# Fitting a nanobody to the helices of a hemerythrin-like protein

A helical surface that mixes hydrophobic and charged side chains poses a double problem: a binder has to cover the nonpolar patches while giving nearby charges either a partner or access to water. This site on a hemerythrin-like domain-containing protein from Pedobacter was such a surface, and the binder was a nanobody.

Target sequence: MTTTIEDNALHTELQELYLITKQWSADLKFISDETDILKKLTHQPLEPEIKEKHAVLFNTLEQQHSKLKLQVVHLLKKLAPLTYEPIKEIKLSLIEEHQLLKREMEEIMLAFHATKNKLLTHIPGK

Starting nanobody: QVQLQESGGGLVQPGGSLRLSCAASGTIYKFSLLGWYRQAPGKERELVASIMSSSLINYAESVEGRFTISRDNVKNTLYLQMNSLKPEDTAMYYCRDYWEDSWGQGTQVTVSS

Co-folded model of the target and the binder:
Amino acid sequence: MTTTIEDNALHTELQELYLITKQWSADLKFISDETDILKKLTHQPLEPEIKEKHAVLFNTLEQQHSKLKLQVVHLLKKLAPLTYEPIKEIKLSLIEEHQLLKREMEEIMLAFHATKNKLLTHIPGK
Amino acid sequence: QVQLQESGGGLVQPGGSLRLSCAASGTIYKFSLLGWYRQAPGKERELVASIMSSSLINYAESVEGRFTISRDNVKNTLYLQMNSLKPEDTAMYYCRDYWEDSWGQGTQVTVSS
Repeated sequence: MTTTIEDNALHTELQELYLITKQWSADLKFISDETDILKKLTHQPLEPEIKEKHAVLFNTLEQQHSKLKLQVVHLLKKLAPLTYEPIKEIKLSLIEEHQLLKREMEEIMLAFHATKNKLLTHIPGK
Repeated sequence: QVQLQESGGGLVQPGGSLRLSCAASGTIYKFSLLGWYRQAPGKERELVASIMSSSLINYAESVEGRFTISRDNVKNTLYLQMNSLKPEDTAMYYCRDYWEDSWGQGTQVTVSS
């Protein structure tokens, strides 16, 4: 039996994890939409080597994006009921899953940013 | 001008392991796309694995589960750990830095019984 203060802190922590995970879903949608734009802006290279380079680049990003999308959906399904139900504990495995996914989300966001900057090549004044 | 040099190739029996290294002559950009390619005689060069950052990795279907690509940005070195080697893995292996448009000269891997 937990105190009301401990119950509120536990639900607050779960709410934060849930909201962060929902934001990751939006971040992945942003990456997907921006990738489609980048593909259109960089399509029709005349040189086969450049075409292959772009294909490898996009495939690398898209493969990780697809993996993360499934992991985010899976984690949301685990977290959502915990925000509304009486709970006794938060499993360590859930915290560890969230932390791993956080690191991977941060990494794909940085990699996507670097890719966008590289592909546009015409970054002014610099 | 970044120069790439592979090492670690050799002759190995089926089921064996090799670790390839690709040393860069200078700093590799942290989010540069790096890759390993291979070319068997009479075949087109094919992508084996690519890495953009520590968790942004792609493998050819034929090597997934057996090969592991990694990079050490402090040493400016790209690696390919090859386990459970098969005769069809026999090829010249090349590293590539896509962002510098640099290729290594290759290292031979031969898997024969």

Numbering runs sequentially along each chain and follows no antibody scheme. The target offered nonpolar surface at Val56, Leu57, Leu110, Ala111 and Ala114, alongside charged Glu49, Glu52, Lys53, Glu107 and Lys118. The nanobody met it with its binding loops, CDR1, CDR2 and CDR3, and part of its framework. Each effect came from comparing predicted interfaces, so structures and outcomes alike were computed, not measured.

## Tyr98Phe

In CDR3, Tyr98 lay against the target's Lys53 and Val56, with a backbone hydrogen bond to that lysine. Compared with the starting design, Tyr98Phe was predicted to be better, and it was carried forward. Phenylalanine still touched both residues, although the hydrogen bond disappeared. The ring apparently did the useful work without needing a hydroxyl.

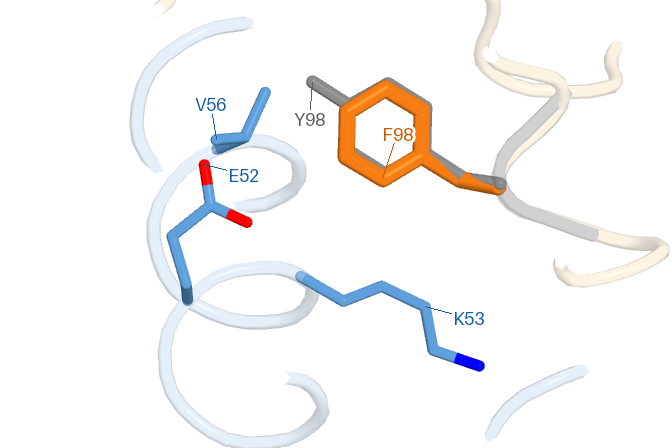
Tyr98Phe, with the old side chain in gray, the new one in orange, and target Glu52, Lys53 and Val56 in blue. Throughout, dashed lines are the polar contacts of just the one model drawn; some don't hold up in repeat predictions, and the text doesn't count them.

## Phe98Trp

The new Phe98, resting on target Lys53 and Val56, was enlarged to tryptophan. This made predicted binding weaker, so phenylalanine stayed. Trp98 touched only Lys53, while the binder's Arg96 lost its salt bridge to target Glu52 and sat near the like charge of Lys53. The bulkier ring may have disturbed the neighboring charge pairs.

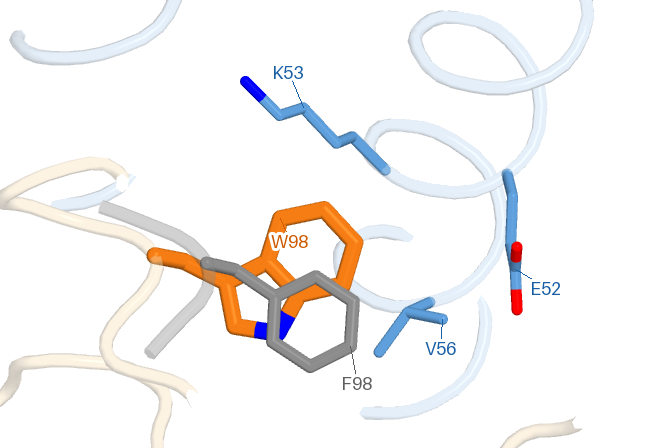
Phe98Trp beside target Glu52, Lys53 and Val56.

## Lys30Arg, Ser54Leu and Trp99Val

This design altered every loop. Lys30 had no steady partner, Ser54 hydrogen-bonded to target Glu107, and Trp99 contacted target Leu57, Thr115 and Lys118. The predicted result was a large loss, and the mutations were dropped. The nanobody could not be placed reliably, leaving no contacts to explain the loss.

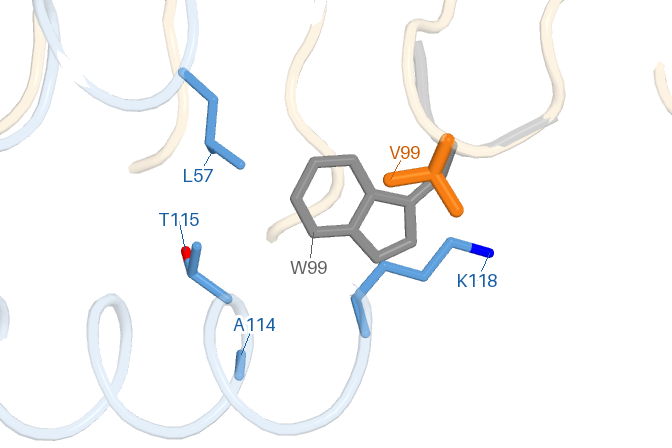
Trp99Val near target Leu57, Ala114, Thr115 and Lys118, with the variant laid onto the earlier pose.

## Ser53Trp

Ser53 in CDR2 offered a hydrogen bond to target Glu107. Relative to the best design so far, Ser53Trp was expected to bind far worse, and serine was retained. Tryptophan still bonded to Glu107 and leaned on it, but binder Ser55 lost its backbone hydrogen bond to target Gln64, and binder Leu56 left target Ile108. Accommodating the large ring probably distorted the loop.

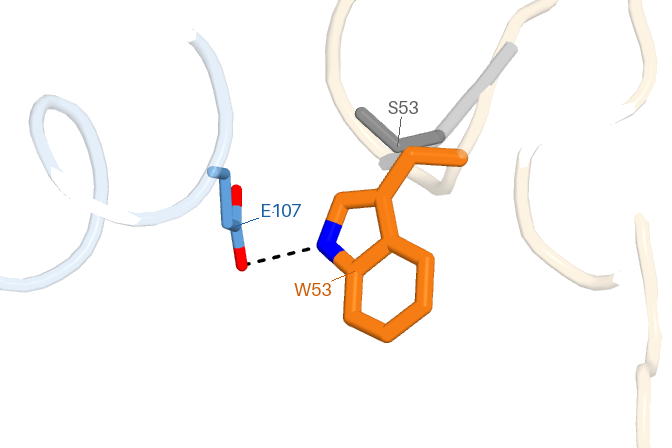
Ser53Trp beside target Glu107.

## Phe98Ser

Serine replaced the Phe98 ring that covered target Lys53 and Val56. For this variant, computed affinity declined sharply, and it was set aside. Ser98 reached Lys53 alone, which suggested that a small polar side chain left the hydrophobic valine poorly covered.

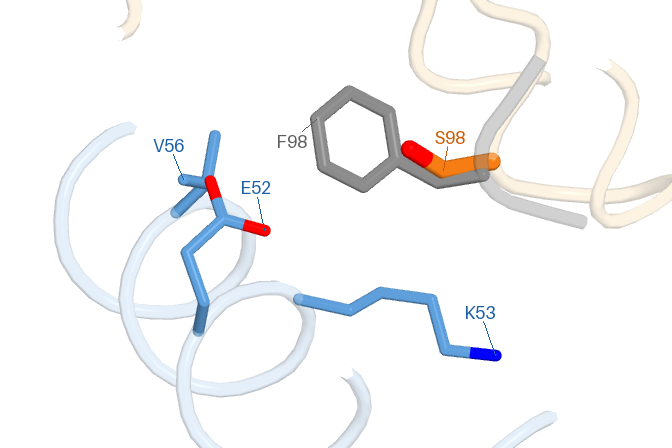
Phe98Ser with target Glu52, Lys53 and Val56.

## Ser54Leu, Leu56Ile and Trp99Val

Ser54 bonded to target Glu107, and Trp99 lay across target Leu57, Thr115 and Lys118. Leu56, in CDR2, touched target Leu61, Gln64, Glu107, Ile108 and Ala111. According to the prediction, mutating them together made the binder far worse at holding the target, and the design was discarded.

The nanobody shifted. Leu54 had no stable partner, Ile56 met target Gln63 and Gln64, and Val99 touched target Ala114 while keeping a backbone hydrogen bond to Lys118. Binder Ser53 and Ser55 also lost hydrogen bonds to Glu107. Both loops seemed to have loosened, though no single mutation could be blamed.

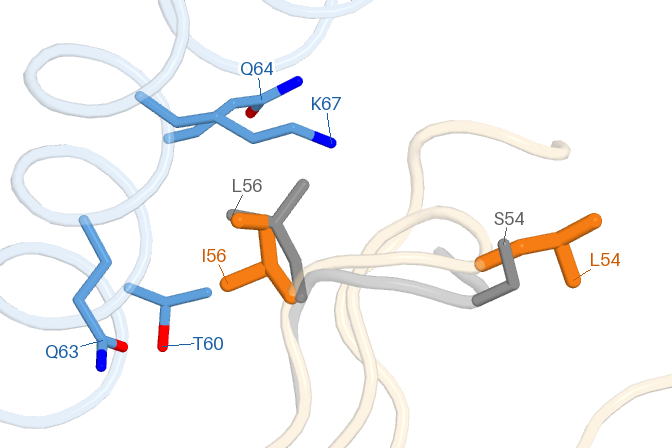
Leu56Ile and Ser54Leu near target Thr60, Gln63, Gln64 and Lys67, with the old binder laid onto the new pose.

## Met52Gly, Ser54Leu and Trp99Val

Met52 in CDR2 nestled among target Leu57, Thr60, Leu61 and Ala111. It became glycine, alongside the same mutations at Ser54 and Trp99. Against the best design so far, the combination was predicted to be far worse and was not kept. No trustworthy binding orientation emerged. Removing the methionine and tryptophan side chains plausibly took away too much nonpolar surface.

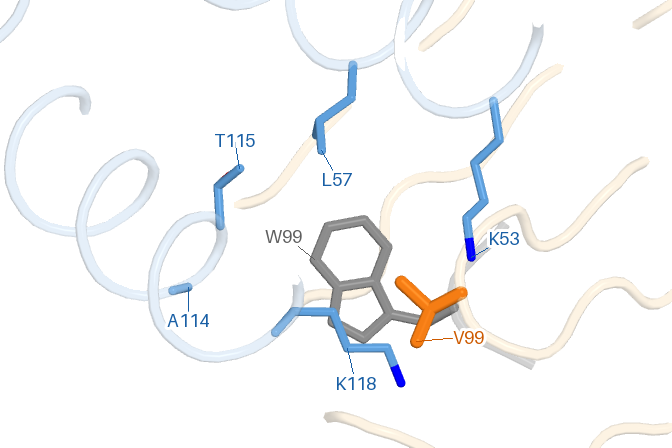
Trp99Val near target Lys53, Leu57, Ala114, Thr115 and Lys118, with the variant superimposed on the earlier pose.

## Leu33Gln

Leu33 in CDR1 sat against target Val56 and Leu57. Changing it to glutamine weakened modelled binding, so leucine remained. Gln33 kept those contacts and added a hydrogen bond to target Thr60, and binder Phe98 gained a backbone bond to target Lys53. These bonds probably did not repay the cost of stripping water from an amide beside hydrophobic residues.

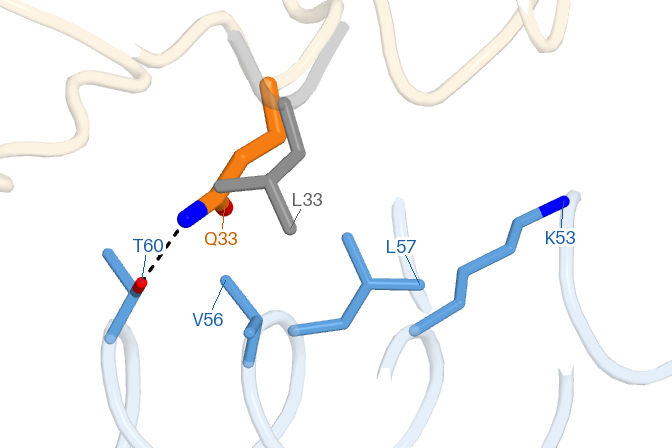
Leu33Gln among target Lys53, Val56, Leu57 and Thr60.

## Leu33Val

The same leucine, spanning target Val56 and Leu57, was shortened to valine. The prediction was a large loss, and the mutation was rejected. Val33 reached only Leu57. The binder's framework Leu47 also left Val56, and CDR2 lost hydrogen bonds to target Glu107 and Gln64. Position 33 appeared to need length as well as hydrophobicity.

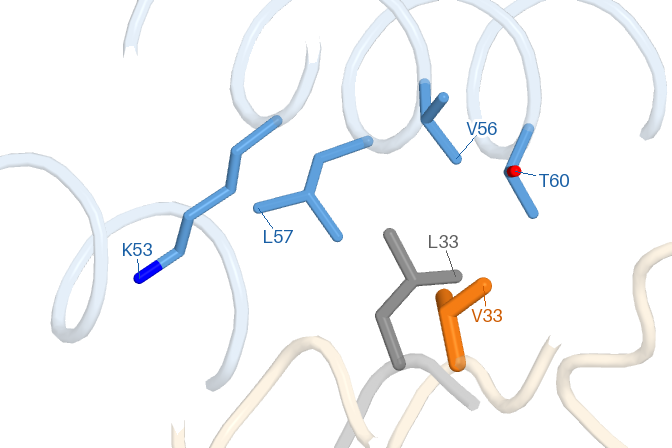
Leu33Val among target Lys53, Val56, Leu57 and Thr60.

## Ser50Arg

Ser50 in CDR2 had hydrogen-bonded to target Thr60 in the starting complex. Relative to the best design so far, Ser50Arg was expected to bind far worse, and serine stayed. The arrangement of the complex became uncertain, so contacts gave no explanation. There may have been no room for a long, charged side chain.

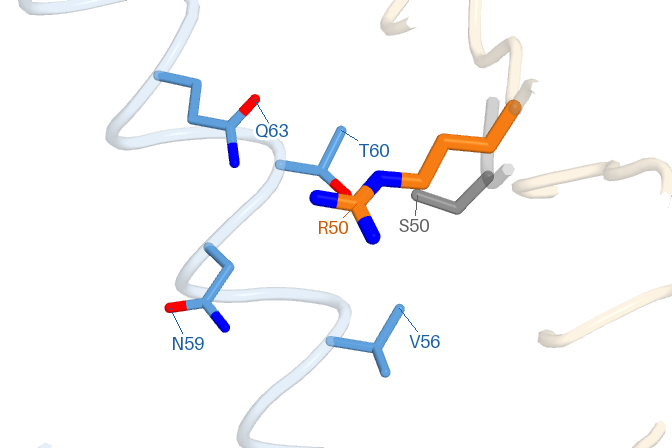
Ser50Arg near target Val56, Asn59, Thr60 and Gln63.

## Phe98Val

Valine put a compact hydrophobic group where Phe98 met target Lys53 and Val56. Predicted affinity fell steeply, and phenylalanine was kept. Val98 touched only Lys53. Binder Leu47 lost target Val56, binder Tyr37 its hydrogen bond to target Glu52, and binder Arg96 its salt bridge to target Glu49. Tryptophan, serine and valine had all missed Val56, suggesting that reaching it mattered at this position.

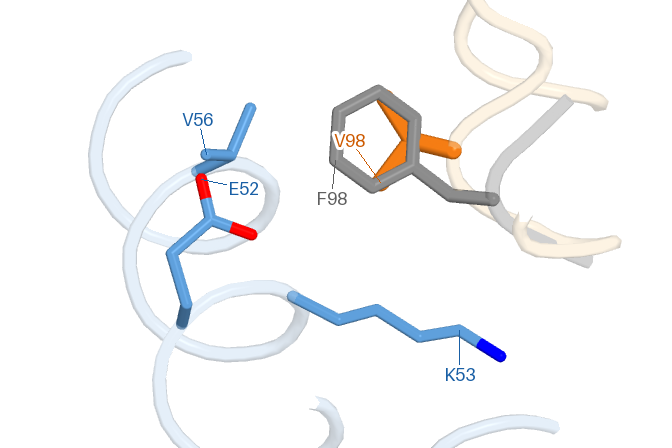
Phe98Val beside target Glu52, Lys53 and Val56.

## Phe31Tyr, Ser54Leu and Leu56Ile

Phe31 in CDR1 covered target Leu110 and Ala111, Ser54 bonded to target Glu107, and Leu56 touched target Leu61, Gln64, Glu107, Ile108 and Ala111. According to the prediction, these mutations together made the binder better at holding the target, and this became the best design so far.

Tyr31 extended to target Ala114. Leu54 only grazed Glu107, Ile56 retained just Gln64 and Glu107, and binder Ser55 lost its backbone bond to Gln64. Wider coverage by CDR1 may have helped, but the contacts did not clearly explain the gain, and no mutation was tested alone.

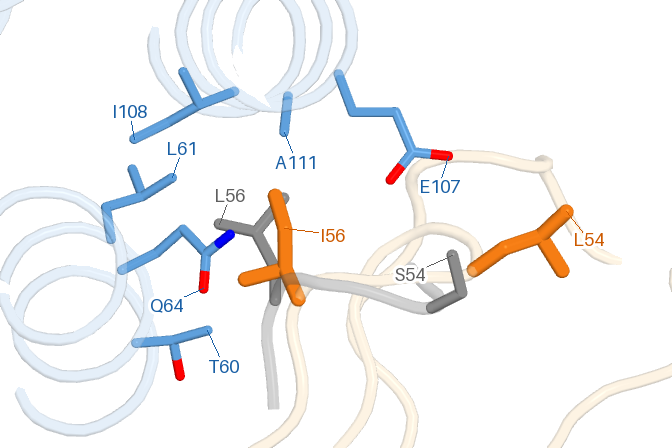
Leu56Ile and Ser54Leu with target Thr60, Leu61, Gln64, Glu107, Ile108 and Ala111.

## Tyr31Phe, Leu33Val and Ser55Asp

Tyr31 lay on target Leu110, Ala111 and Ala114, Leu33 met target Val56 and Leu57, and Ser55 hydrogen-bonded to target Glu107. Against the best design so far, this variant was computed to be far worse and was abandoned. Phe31 moved to Glu107, Val33 touched target Leu57 and Thr60, and Asp55 formed a salt bridge with target Lys67. Glu107 may have repelled the aspartate, although Leu33Val had already been costly alone.

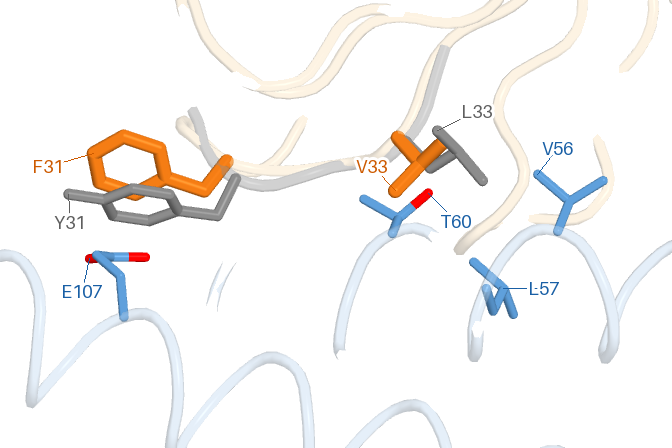
Tyr31Phe and Leu33Val near target Val56, Leu57, Thr60 and Glu107, with the old binder laid onto the new pose.

## Leu33Asp, Leu54Thr and Ile56Lys

Leu33 covered target Val56 and Leu57, Leu54 brushed target Glu107, and Ile56 contacted target Gln64 and Glu107. Replacing them made predicted binding much weaker, and none of the mutations was kept. The nanobody had no dependable placement. A charge at position 33 was a likely burden, since even neutral glutamine had fared worse than leucine.

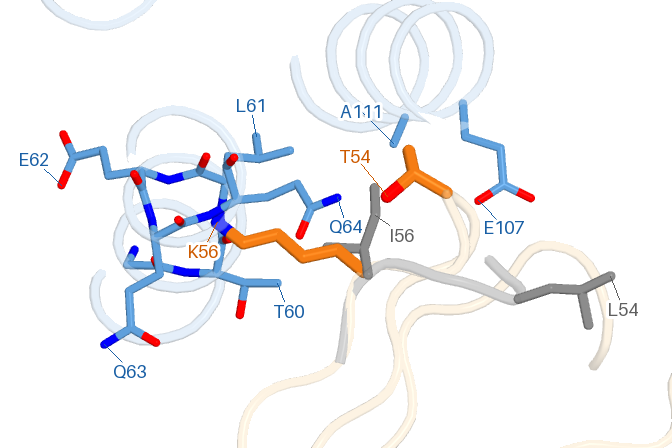
Ile56Lys and Leu54Thr near target Thr60, Leu61, Gln64 and Glu107, with the variant laid onto the earlier pose.

## Asp101Pro

Asp101 in CDR3 formed a salt bridge with target Lys53. The computed verdict on Asp101Pro was a loss, so aspartate remained. Proline hardly reached target Glu49 and Lys53. Binder Arg96 lost its bridge to target Glu52 and lay near the positive Lys53. The aspartate had probably balanced this cluster of charges, and proline may also have constrained the loop.

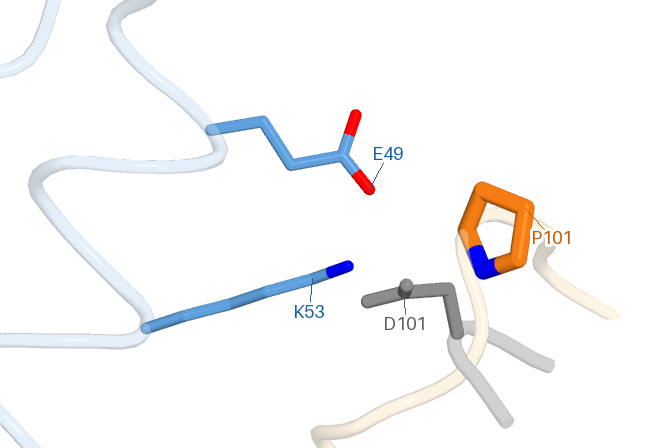
Asp101Pro beside target Glu49 and Lys53.

## Trp99Val

Trp99, which touched target Leu57, Thr115 and Lys118 and made a backbone hydrogen bond to that lysine, was now mutated alone. Relative to the best design so far, Trp99Val was expected to bind far worse, and it was dropped. Valine contacted only target Ala114, which binder Tyr31 no longer reached, and binder Met52 left target Ala111. Valine seemed too short for this patch and may have contributed to the earlier losses in designs containing it.

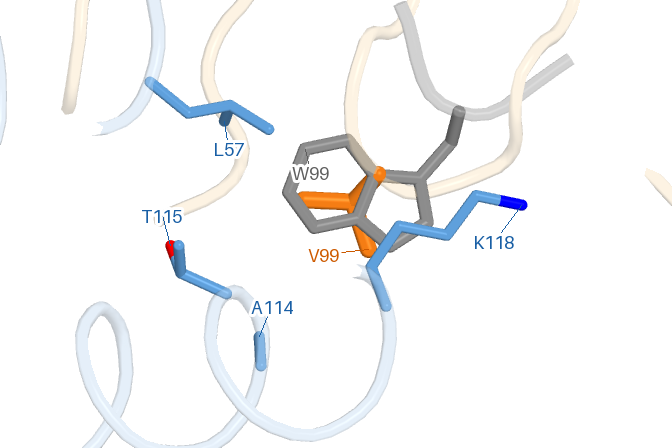
Trp99Val with target Leu57, Ala114, Thr115 and Lys118.

## Tyr31Leu, Leu54Lys and Trp99Tyr

Tyr31 covered target Leu110, Ala111 and Ala114, Leu54 skimmed target Glu107, and Trp99 spanned target Leu57, Thr115 and Lys118. With all three replaced, modelled affinity declined greatly, and the design was set aside. Leu31 moved to Glu107, Lys54 found no lasting partner, and Tyr99 kept only the backbone bond to Lys118. Losing the ring at 31 or adding a hydroxyl at 99 could have upset the packing, but their effects were not separated.

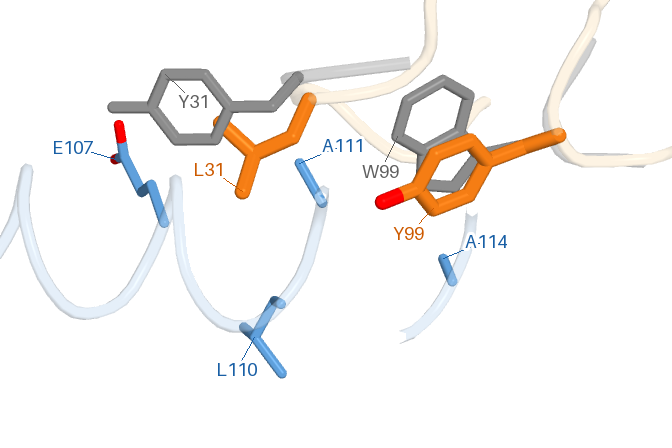
Trp99Tyr and Tyr31Leu near target Glu107, Leu110, Ala111 and Ala114, with the old binder superimposed on the new pose.

## Tyr29Phe

Tyr29 in CDR1 rested on target Ala114. According to the prediction, Tyr29Phe made the binder worse at holding the target, so tyrosine stayed. Phenylalanine kept that contact. Elsewhere, binder Leu33 gained contact with target Thr60, and the binder's framework Trp103 lost a hydrogen bond to target Glu49. The local contacts did not explain why the hydroxyl mattered.

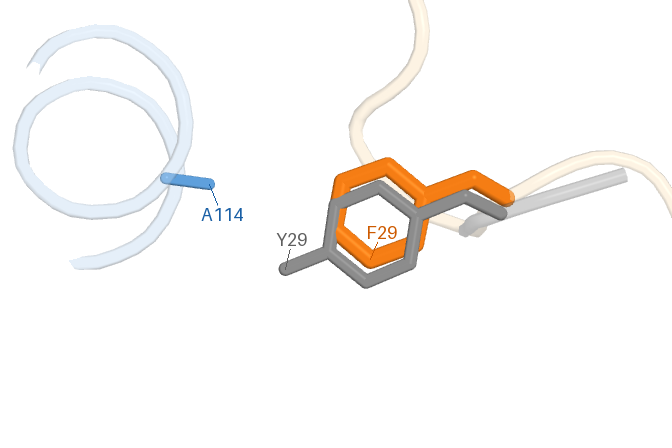
Tyr29Phe beside target Ala114.

## Trp99Phe

Phenylalanine replaced Trp99 where it met target Leu57, Thr115 and Lys118. Against the best design so far, Trp99Phe was predicted to be better, and it was adopted. Phe99 preserved those contacts and the backbone bond to Lys118, and also reached target Ala114, which binder Tyr31 gave up. A smaller, wholly nonpolar ring probably fitted more snugly while retaining the reach that valine lacked.

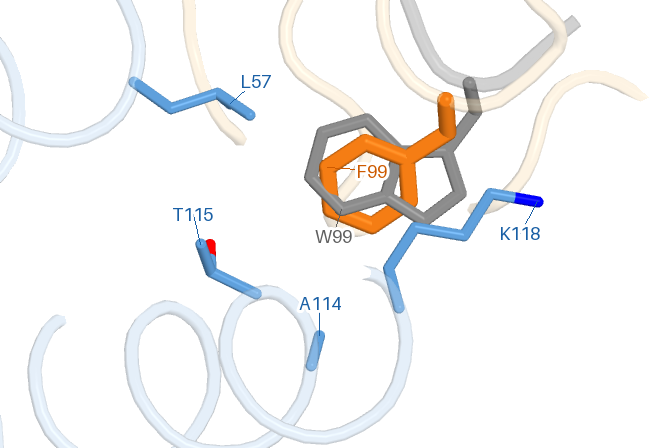
Trp99Phe with target Leu57, Ala114, Thr115 and Lys118.

## The final design and what the target wants

The best design overall carried Phe31Tyr, Ser54Leu, Leu56Ile, Tyr98Phe and Trp99Phe. It was predicted to bind far better than the starting nanobody, with a confidently modelled interface.

Final nanobody: QVQLQESGGGLVQPGGSLRLSCAASGTIYKYSLLGWYRQAPGKERELVASIMSLSIINYAESVEGRFTISRDNVKNTLYLQMNSLKPEDTAMYYCRDFFEDSWGQGTQVTVSS

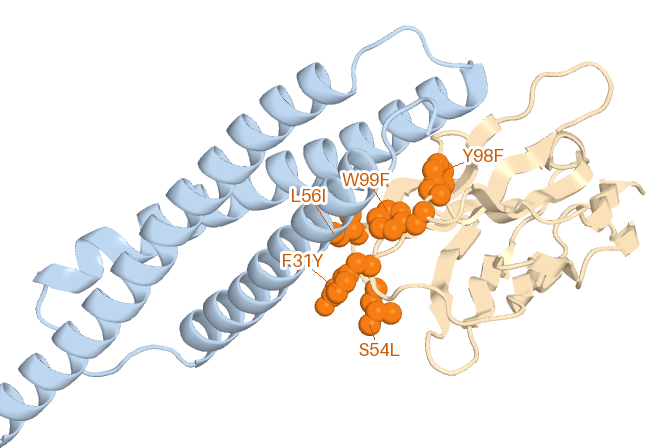
The final complex, with the target in pale blue, the binder in pale orange, and side chains that differ from the start as orange spheres.

The predictions favored a closely fitted hydrophobic center: leucine at binder position 33 over target Val56 and Leu57, phenylalanine at 98 against target Lys53 and Val56, and phenylalanine at 99 reaching from target Leu57 to Lys118. Beside these, tyrosine was preferred at 29, and an aromatic ring at 31 covered target Leu110 and Ala111. The binder's Tyr31, Leu54 and Ile56 were supported only as a group.

Around that center, the favored designs gave the target's charges partners. Binder Ser53 and Ser55 hydrogen-bonded to target Glu107, binder Arg96 paired with target Glu49 and Glu52, and binder Asp101 paired with target Lys53.

The predictions argued against bulky side chains at binder positions 50 and 53, shorter or polar ones at 33, small ones at 98 and 99, tryptophan at 98, and proline at 101. On this surface they favored nonpolar side chains of fitting size, and an added hydrogen bond or salt bridge did not make up for disturbing them.